Mutations in a Minibinder Against a DUF3775 Domain Protein

A tryptophan on a helix is the most distinctive residue of the target site treated here. It is large, flat and aromatic, and it offers a binder a broad surface beside a group of acidic side chains. The target is a DUF3775 domain-containing protein from Sporosarcina, and the binder is a minibinder of 67 residues. Every structure and every outcome described below is computed; none has been measured at the bench.

Target sequence: MKVYYSARRVVQGMMMSAERKVILLDMITFAKERRKLTVGEGIMTLSGATGFYDSESQIEEWEMSRKMYEYLMRLSFEDVKFVQTVMYMGRDETLEDGGDAVSLYNEVYSSLSWTAQDVEAEMIVEKMPLDEYLSRGLELMAA

Starting binder sequence: MDIPLKEYLKEGGLSSEEYVELFDRYIEKGFLLNARVVARYYLRLHDDPSFIRKYRFFKERLREYLQ

Folding the sequences together gives this model.
């Protein structure tokens, strides 16, 4: 019993370093702040007759999205792939009883293909609601 | 009959082509915030590198519009 827990924690530590956890937490914080700036989207209509967005808040939303993109572009491509894998885990996956988060991560990672860092960073930034996906993915990794 | 855009996008079963057409129509009409919502729904579901270039150009136009 103890051997299994120790081995599992060592493998989780090898995959998610302290630096990678900080990256996820930073991105979650940025995405939560950005989401506050999109509150009016729920009342937009198909005809487009209604637009309640304060232009200042939409400029701030644009600047936050650019900040998030530039943050990801300063990382290694491998760290961007890590962030994207955790994002898809949070969007699409569930751990069953006795499930292994490391195996699930590797399964999701293996299913993905990447074009280039700038393309993948933009795709991450534009996944909505990004903060929920990353938060849930982080939870799965820490389980 | 005018419905919430997000409900239309959830119900719609839009093809990739229909998303891009709707995005383009909103841009033509000058409803750039509607266009952004359509693009984000599309990109949530589709990892489309060719659309990313179009979207980057749109984002610069949106910034100019908001100022």
């Amino acid at each position: 019993m103890k051997v299994y827990y120790s081995a599992r924690r060592v493998v989780q530590g090898m995959m998610m370093s302290a630096e990678r956890k900080v990256i996820l937490l930073d991105m979650i914080t940025f995405a939560k702040e950005r989401r506050k700036l999109t509150v009016g989207e729920g009342i937009m209509t198909l005809s487009g007759a209604t637009g309640f967005y304060d232009s200042e808040s939409q400029i701030e939303e644009w600047e936050m999205s650019r900040k998030m993109y530039e943050y990801l572009m300063r990382l290694s491509f491998e760290d961007v792939k890590f962030v994207q894998t955790v994002m898809y885990m949070g969007r699409d996956e569930t751990l069953e009883d006795g499930g292994d988060a490391v195996s699930l991560y590797n399964e999701v990672y293996s299913s993905l293909s990447w074009t280039a860092q700038d393309v993948e960073a933009e795709m991450i930034v534009e996944k909505m609601p990004l903060d929920e996906y990353l938060s849930r993915g982080l939870e799965l990794m820490a389980a | 009959m005018d419905i919430p855009l997000k409900e239309y996008l959830k119900e719609g079963g839009l093809s990739s082509e229909e998303y891009v057409e709707l995005f383009d129509r909103y841009i033509e009409k000058g409803f750039l915030l509607n266009a952004r919502v359509v693009a984000r729904y599309y990109l949530r579901l589709h990892d489309d590198p060719s659309f990313i270039r179009k979207y980057r150009f749109f984002k610069e136009r949106l910034r100019e519009y908001l100022q």

The tryptophan is Trp62 of the target. Around it lie three other features: a loop from Met44 to Ala49, a set of acidic residues that includes Glu41, Glu61, Glu122 and Glu126, and an apolar patch formed by Val119 and Met123. The starting binder meets the loop with its N-terminal segment, through Asp2, Ile3 and Leu5, and with Leu33 and Asn34 at the start of its third helix. Basic side chains on its third and fourth helices face the acidic residues. Ile52, on the fourth helix, covers the apolar patch, and Arg63, further along that helix, lies against Trp62. This starting binder is the first working design.

The first trial is I52F, on the binder's fourth helix. It is disfavored by the calculation, and the working design stays as it is. Ile52 touches Val119, Glu122 and Met123 of the target. Phe52 keeps Glu122 and Met123 but loses Val119, while the binder's Arg36 and Arg40 both lose salt bridges with Glu41. The larger aromatic ring probably fits this small apolar patch less well than isoleucine does.

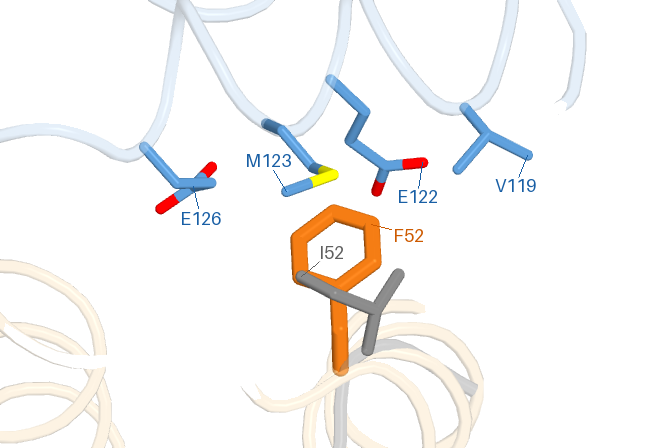
Close-up of I52F, with the old side chain in gray, the new one in orange, and target residues Val119, Glu122, Met123 and Glu126 in blue; the old binder is laid onto the new pose. Each close-up shows one of several predicted models, with close polar atoms joined by dashes; the text goes by what most predictions agree on, which may be fewer bonds.

The second trial is R36K, in the middle of the third helix. It comes out ahead in the prediction, and Lys36 enters the working design. Arg36 forms salt bridges with Glu41 and Glu61 of the target and a hydrogen bond to Gln58, and Lys36 forms exactly the same set. The positive charge is therefore preserved, but the contacts do not explain why lysine should be better than arginine. Small changes elsewhere, such as the loss of a salt bridge between Arg40 and Glu41, do not explain it either.

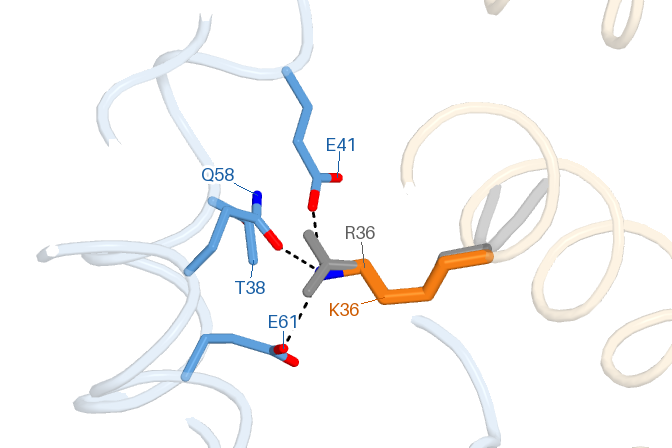
Close-up of R36K, with target residues Thr38, Glu41, Gln58 and Glu61.

The third trial is N34Q, at the start of the third helix and facing the target's loop. The score puts it level with the working design, which is kept. Asn34 lies against Met44, and its side chain makes a hydrogen bond to the backbone of Thr45. Gln34 loses that bond and has only marginal contact with Met44, Thr45 and Gly48. The lost hydrogen bond apparently contributes little to the predicted binding.

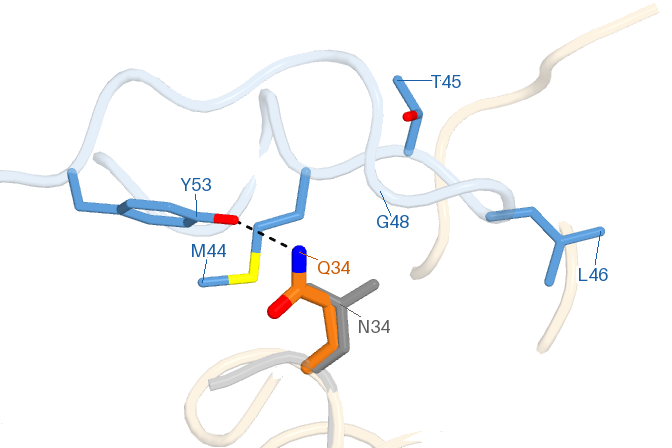
Close-up of N34Q, with target residues Met44, Thr45, Leu46, Gly48 and Tyr53.

The fourth trial is D2N + F31M + K59Y, which changes two loop positions and one on the fourth helix. Together these mutations are predicted to be highly damaging, and none is kept. Asp2 hydrogen-bonds to Thr45 and Ser47 and to the backbone of Ser47; Asn2 retains only the bond to Ser47 and contact with Thr45. Phe31 rests on Gly48, whereas Met31 touches Ser47. Lys59 has salt bridges with Glu122 and Glu126, and its own backbone bonds to Trp62. Tyr59 instead lies against Trp62, Arg66 and Glu122 and hydrogen-bonds to Arg66 and Glu126. Losing a positive charge opposite two glutamates may be part of the cost, but the trial cannot divide the blame.

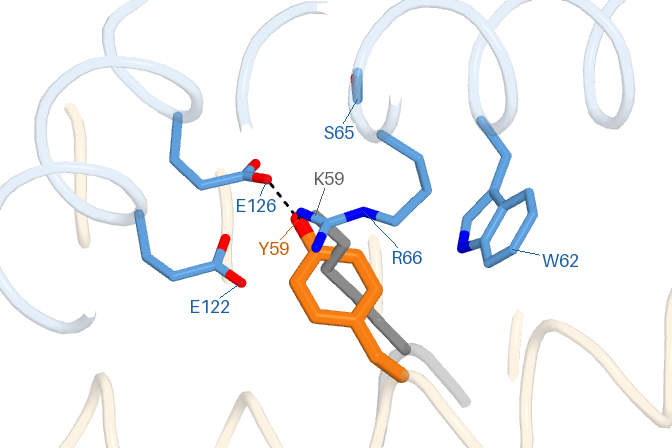
Close-up of K59Y, with target residues Trp62, Ser65, Arg66, Glu122 and Glu126.

The fifth trial is L33R + P49D + R63E, with one change at the start of the third helix and two on the fourth. The combination is far inferior by the score and is dropped. Leu33 sits against Met44, Tyr53 and Gln58; Arg33 touches Met44 and Phe52 and forms a salt bridge with Asp54. Pro49 has only light contact with the target, while Asp49 meets Met123 and pairs with Lys127. Arg63 lies against Trp62, and Glu63 hardly reaches it. The whole binder also shifts on the target, and Lys36 loses its link to Glu41. New salt bridges do not rescue the arrangement, perhaps because a charged side chain replaces an apolar one at position 33.

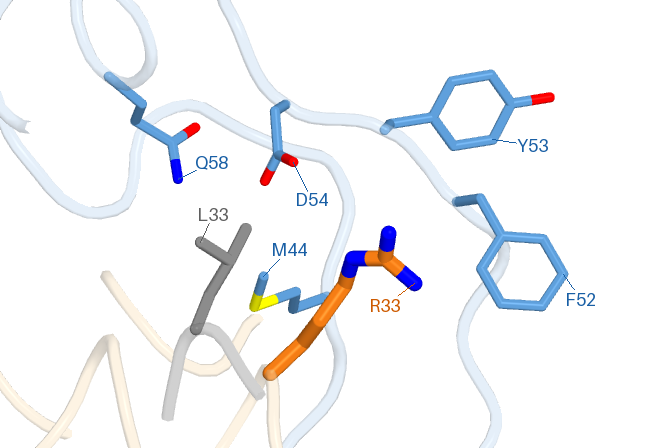
Close-up of L33R, with target residues Met44, Phe52, Tyr53, Asp54 and Gln58.

The sixth trial is L66I, near the end of the fourth helix. This mutation is predicted to destabilize the complex, and Leu66 remains. Both side chains touch Gln58 and Ile59 of the target, so the local contacts do not account for the result. The differences appear elsewhere: Leu5 loses Met44, Asp47 loses its packing against Tyr88, and Arg56 loses Glu122. Leucine and isoleucine are equal in size and both apolar, so the difference in their branching may matter here.

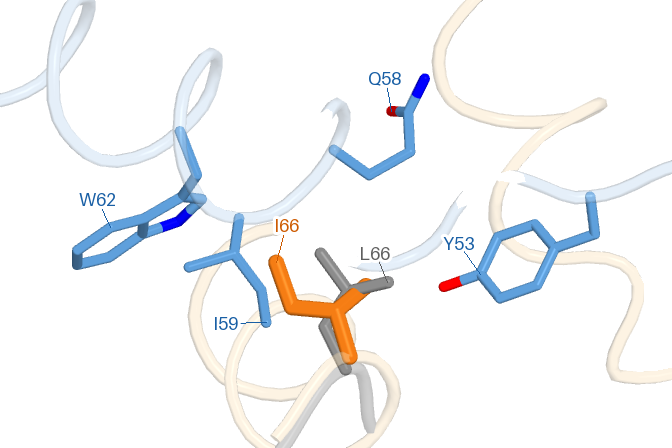
Close-up of L66I, with target residues Tyr53, Gln58, Ile59 and Trp62.

The seventh trial is D48Q + R63K + L66V, with one loop position and two on the fourth helix. It falls far behind in the prediction, and the working design is unchanged. Asp48 has slight contact with Met123, and Gln48 has no lasting contact. Lys63 still lies against Trp62, as Arg63 does. Val66 touches Ser55 and Ile59 but no longer Gln58, and the backbone of Lys59 loses its bond to Trp62. Valine is smaller than leucine and may fill the space at position 66 less completely, although the other two mutations could also contribute.

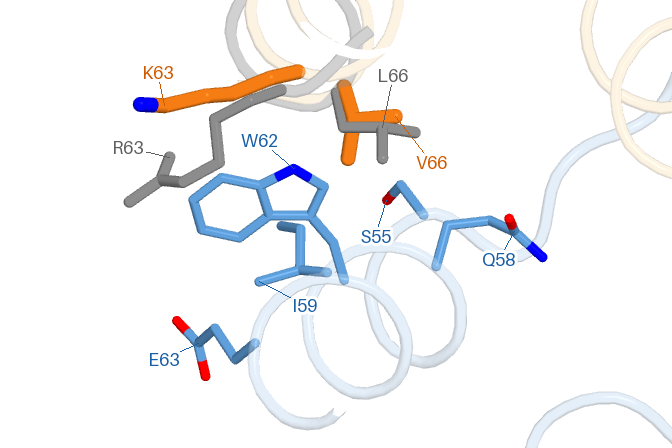
Close-up of R63K and L66V, with target residues Ser55, Gln58, Ile59, Trp62 and Glu63.

The eighth trial is K36L, which returns to the middle of the third helix. The calculation disfavors it, and Lys36 stays. Lys36 holds salt bridges with Glu41 and Glu61 and a hydrogen bond to Gln58. Leu36 gives up all three and rests on Gln58 and Trp62 instead. An apolar side chain cannot answer the two acidic residues, which probably outweighs the new contact with the tryptophan.

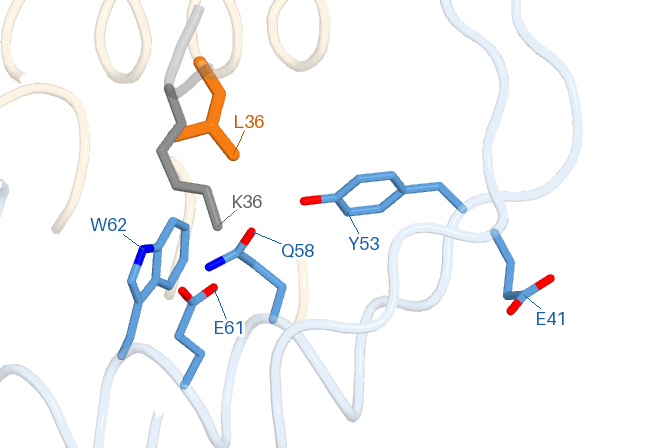
Close-up of K36L, with target residues Glu41, Tyr53, Gln58, Glu61 and Trp62.

The ninth trial is D2E + F31Y + R63Q, two loop positions and one on the fourth helix. The set is predicted to destabilize the complex strongly, and it is not carried forward. Asp2 loses all of its hydrogen bonds to the target's loop when it becomes Glu2, which only touches Thr45. Tyr31 rests on Gly48 just as Phe31 does. Gln63 stays against Trp62 and adds a hydrogen bond to it. Glutamate has the same charge as aspartate but is longer, so length may matter at position 2; the three changes are not separated.

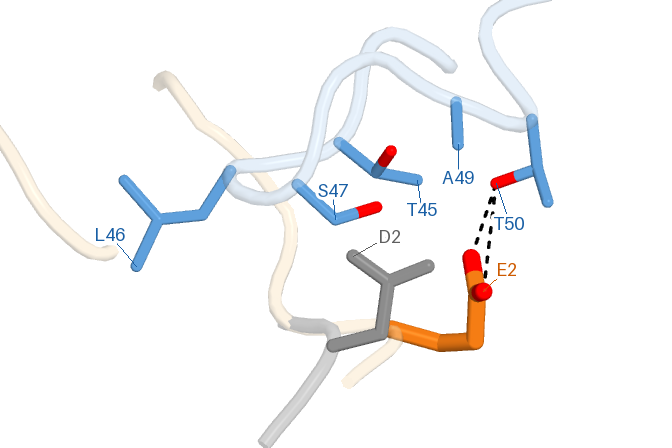
Close-up of D2E, with target residues Thr45, Leu46, Ser47, Ala49 and Thr50.

The tenth trial is Y8V + R40N + Y41K, with one change on the first helix and two on the third. It is inferior by the score, and the working design stands. Val8 touches Leu46, as Tyr8 does. Arg40 has salt bridges with Glu61 and Glu126, a hydrogen bond to Ser65 and contact with Met128; Asn40 keeps only Met128. Tyr41 of the binder leaves Met128, and Lys41 pairs with the target's Glu41, while Lys36 loses its own salt bridge with that same glutamate. The new pairing may therefore replace an old one rather than add to it.

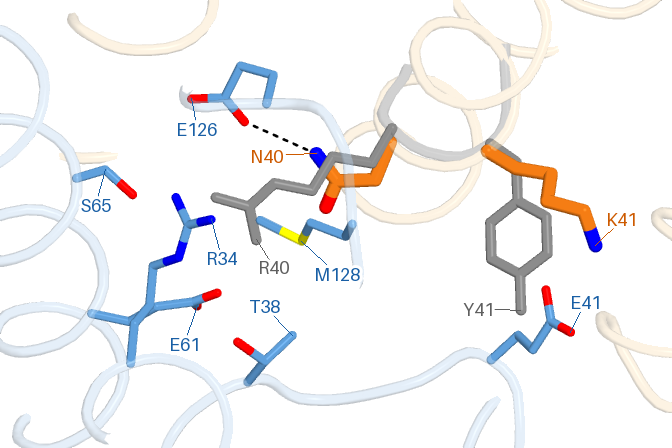
Close-up of R40N and Y41K, with target residues Arg34, Thr38, Glu41, Glu61, Ser65, Glu126 and Met128.

The eleventh trial is R25S + Y55F + R63F, one position on the second helix and two on the fourth. Together the mutations are predicted to be advantageous, and all three join the working design. Position 25 has no lasting contact with the target before or after. Tyr55 touches Glu126 and hydrogen-bonds to it; Phe55 keeps the contact without the bond. Arg63 and Phe63 both lie against Trp62. An aromatic ring is a natural partner for tryptophan, which may help, but the trial does not show which mutation brings the gain.

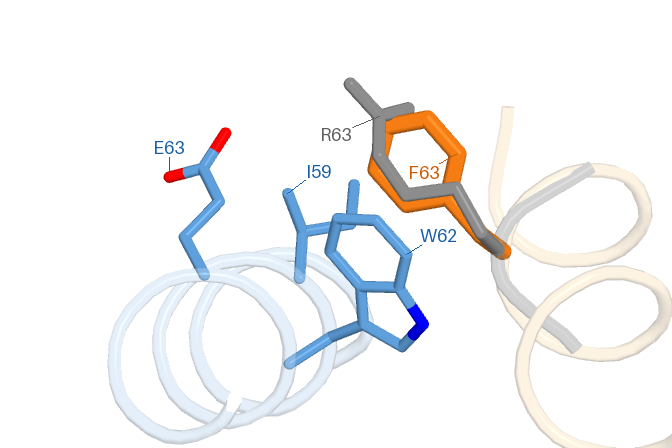
Close-up of R63F, with target residues Ile59, Trp62 and Glu63.

The twelfth trial is N34Q again, now in the new working design. It is tolerated, with no clear difference in the prediction, and Asn34 is retained. Gln34 keeps its contact with Met44 this time but again lacks the hydrogen bond to the backbone of Thr45. This supports the earlier inference that the bond adds little.

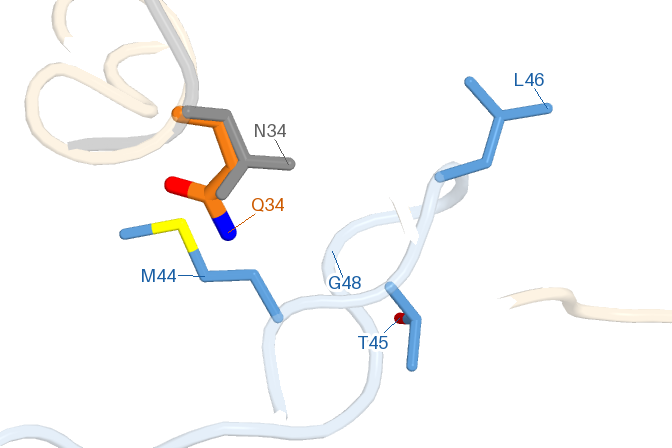
Close-up of N34Q in the later working design, with target residues Met44, Thr45, Leu46 and Gly48.

The thirteenth trial is K10E + V20I + R40L, on the first, second and third helices. The calculation finds no clear change, and the working design is kept. Positions 10 and 20 have no lasting contact with the target in either form. Arg40 loses its salt bridges with Glu61 and Glu126 and its hydrogen bond to Ser65, while Leu40 rests on Glu126 and Met128. Leucine also removes a positive charge that sits close to the target's Arg34, which may offset part of the loss.

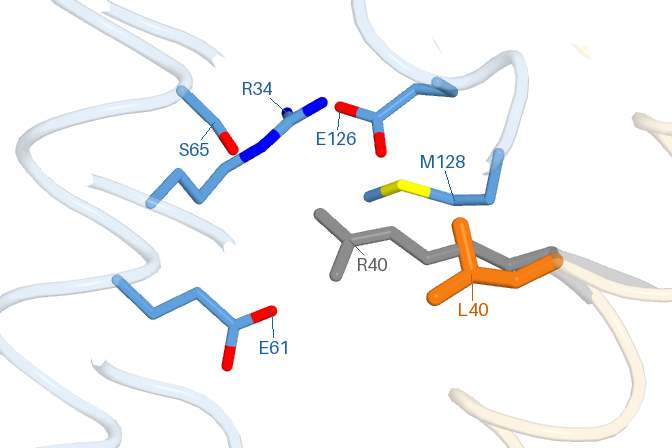
Close-up of R40L, with target residues Arg34, Glu61, Ser65, Glu126 and Met128.

The fourteenth trial is L33K, a single change at the start of the third helix. It is predicted to be severely damaging, and Leu33 stays. Leu33 touches Met44, Tyr53 and Gln58. Lys33 keeps the first two and gains a hydrogen bond to the backbone of Phe52, yet this does not compensate. The likely reason is that a charged side chain suits this largely apolar contact poorly.

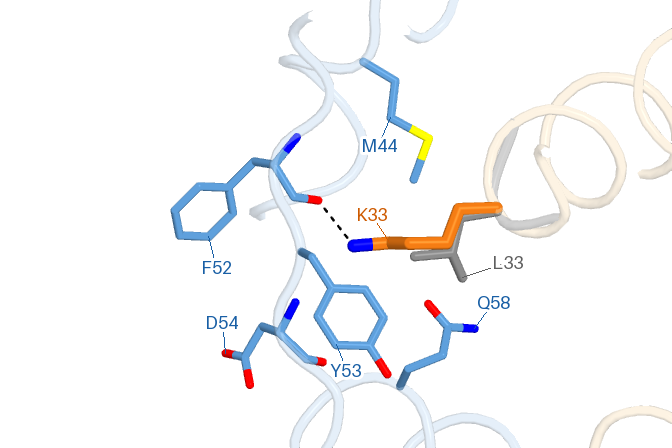
Close-up of L33K, with target residues Met44, Phe52, Tyr53, Asp54 and Gln58.

The fifteenth trial is R56K, on the fourth helix. It scores about the same as the working design, which is not changed. Arg56 forms salt bridges with Asp118 and Glu122 and a hydrogen bond to the backbone of Asp118. Lys56 has none of these and hydrogen-bonds to Tyr69 instead. The arginine's contacts look substantial, but the prediction does not depend on them.

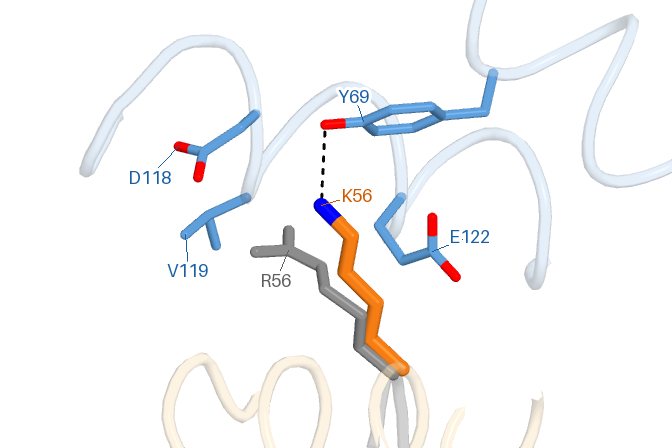
Close-up of R56K, with target residues Tyr69, Asp118, Val119 and Glu122.

The sixteenth trial is R53K, one turn earlier on the same helix. The mutation is tolerated without a clear gain or loss, and Arg53 is kept. Arg53 makes slight contact with Thr115 and Val119, and Lys53 only with Val119. The charge is unchanged and the contact is small in both cases, which fits the result.

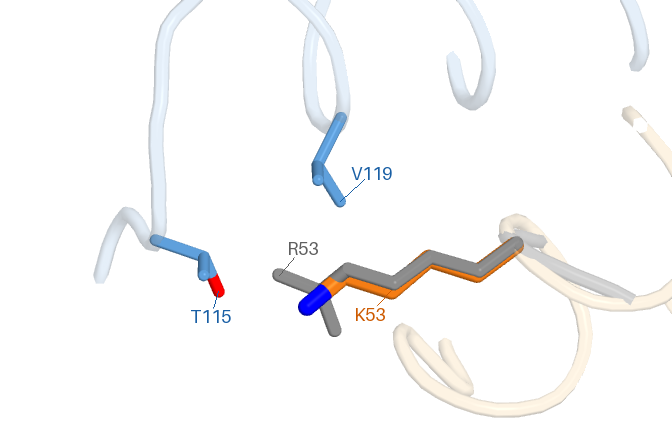
Close-up of R53K, with target residues Thr115 and Val119.

The seventeenth trial is D2L + F31N + D48L, all in loops. It is far behind in the prediction, and none of the three is kept. Asp2 hydrogen-bonds to Thr45, Ser47 and the loop backbone, Phe31 rests on Gly48, and Asp48 lightly meets Met123. For the variant, the calculation does not settle on a trustworthy placement of the binder, so its new contacts cannot be read. A leucine side chain cannot form the hydrogen bonds of Asp2, which may contribute.

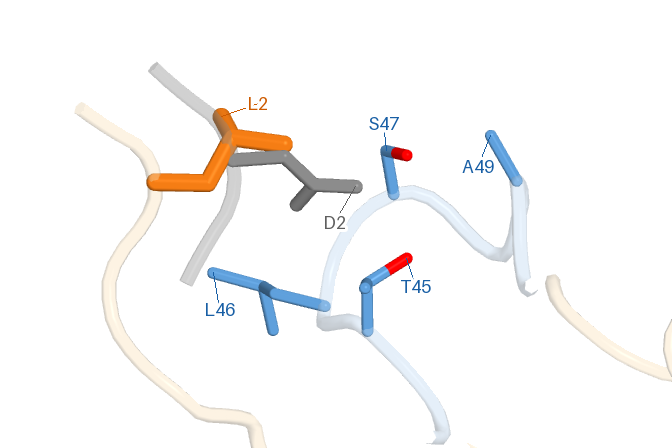
Close-up of D2L, with the variant laid onto the earlier design's pose and target residues Thr45, Leu46, Ser47 and Ala49.

The eighteenth trial is H46Y, in the loop before the fourth helix. It makes no clear difference to the score, and His46 remains. Both side chains have only faint contact with Met123 and Lys127 of the target, so a neutral result is unsurprising.

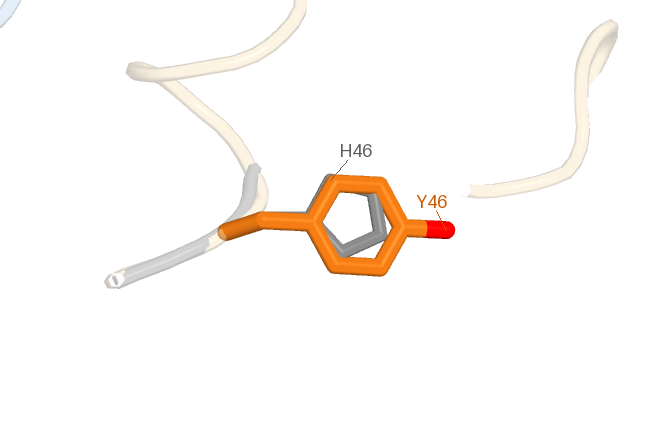
Close-up of H46Y, where no target residue is close enough to be drawn.

With the last trial done, the best design is the one that carries R25S, R36K, Y55F and R63F. It is predicted to be far better than the starting binder, and its computed interface is confident.

Final binder sequence: MDIPLKEYLKEGGLSSEEYVELFDSYIEKGFLLNAKVVARYYLRLHDDPSFIRKFRFFKERLFEYLQ

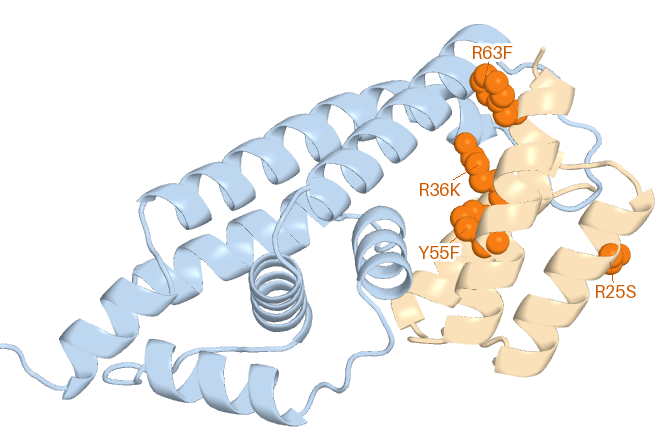
The whole final complex, with the target in pale blue, the binder in pale orange, and the side chains that differ from the start as orange spheres.

The predictions favor a binder that matches each part of this site with its own chemistry. Position 33 needs an apolar side chain against Met44 and Tyr53; lysine alone is strongly disfavored there, and arginine fails in combination. Position 52 favors isoleucine over phenylalanine beside Val119 and Met123. Position 66 favors leucine over isoleucine, and valine also fares badly, though in company. Position 36 should carry a positive charge toward Glu41 and Glu61, with lysine preferred to arginine and leucine disfavored.

Other lessons are less certain. Asp2 and Phe31 are best left alone, since every set that changes them is far worse, but they always change together and with a third residue. Lys59 also seems worth keeping, on the evidence of one combined trial. Phenylalanine at position 63 is a reasonable partner for Trp62, though its benefit is not isolated. Positions 34, 46, 53 and 56 tolerate the single changes tried, and leucine at position 40 is accepted in combination. What the predictions warn against most clearly is placing a charge at position 33 or removing it from position 36; a new hydrogen bond or salt bridge does not by itself make a better binder.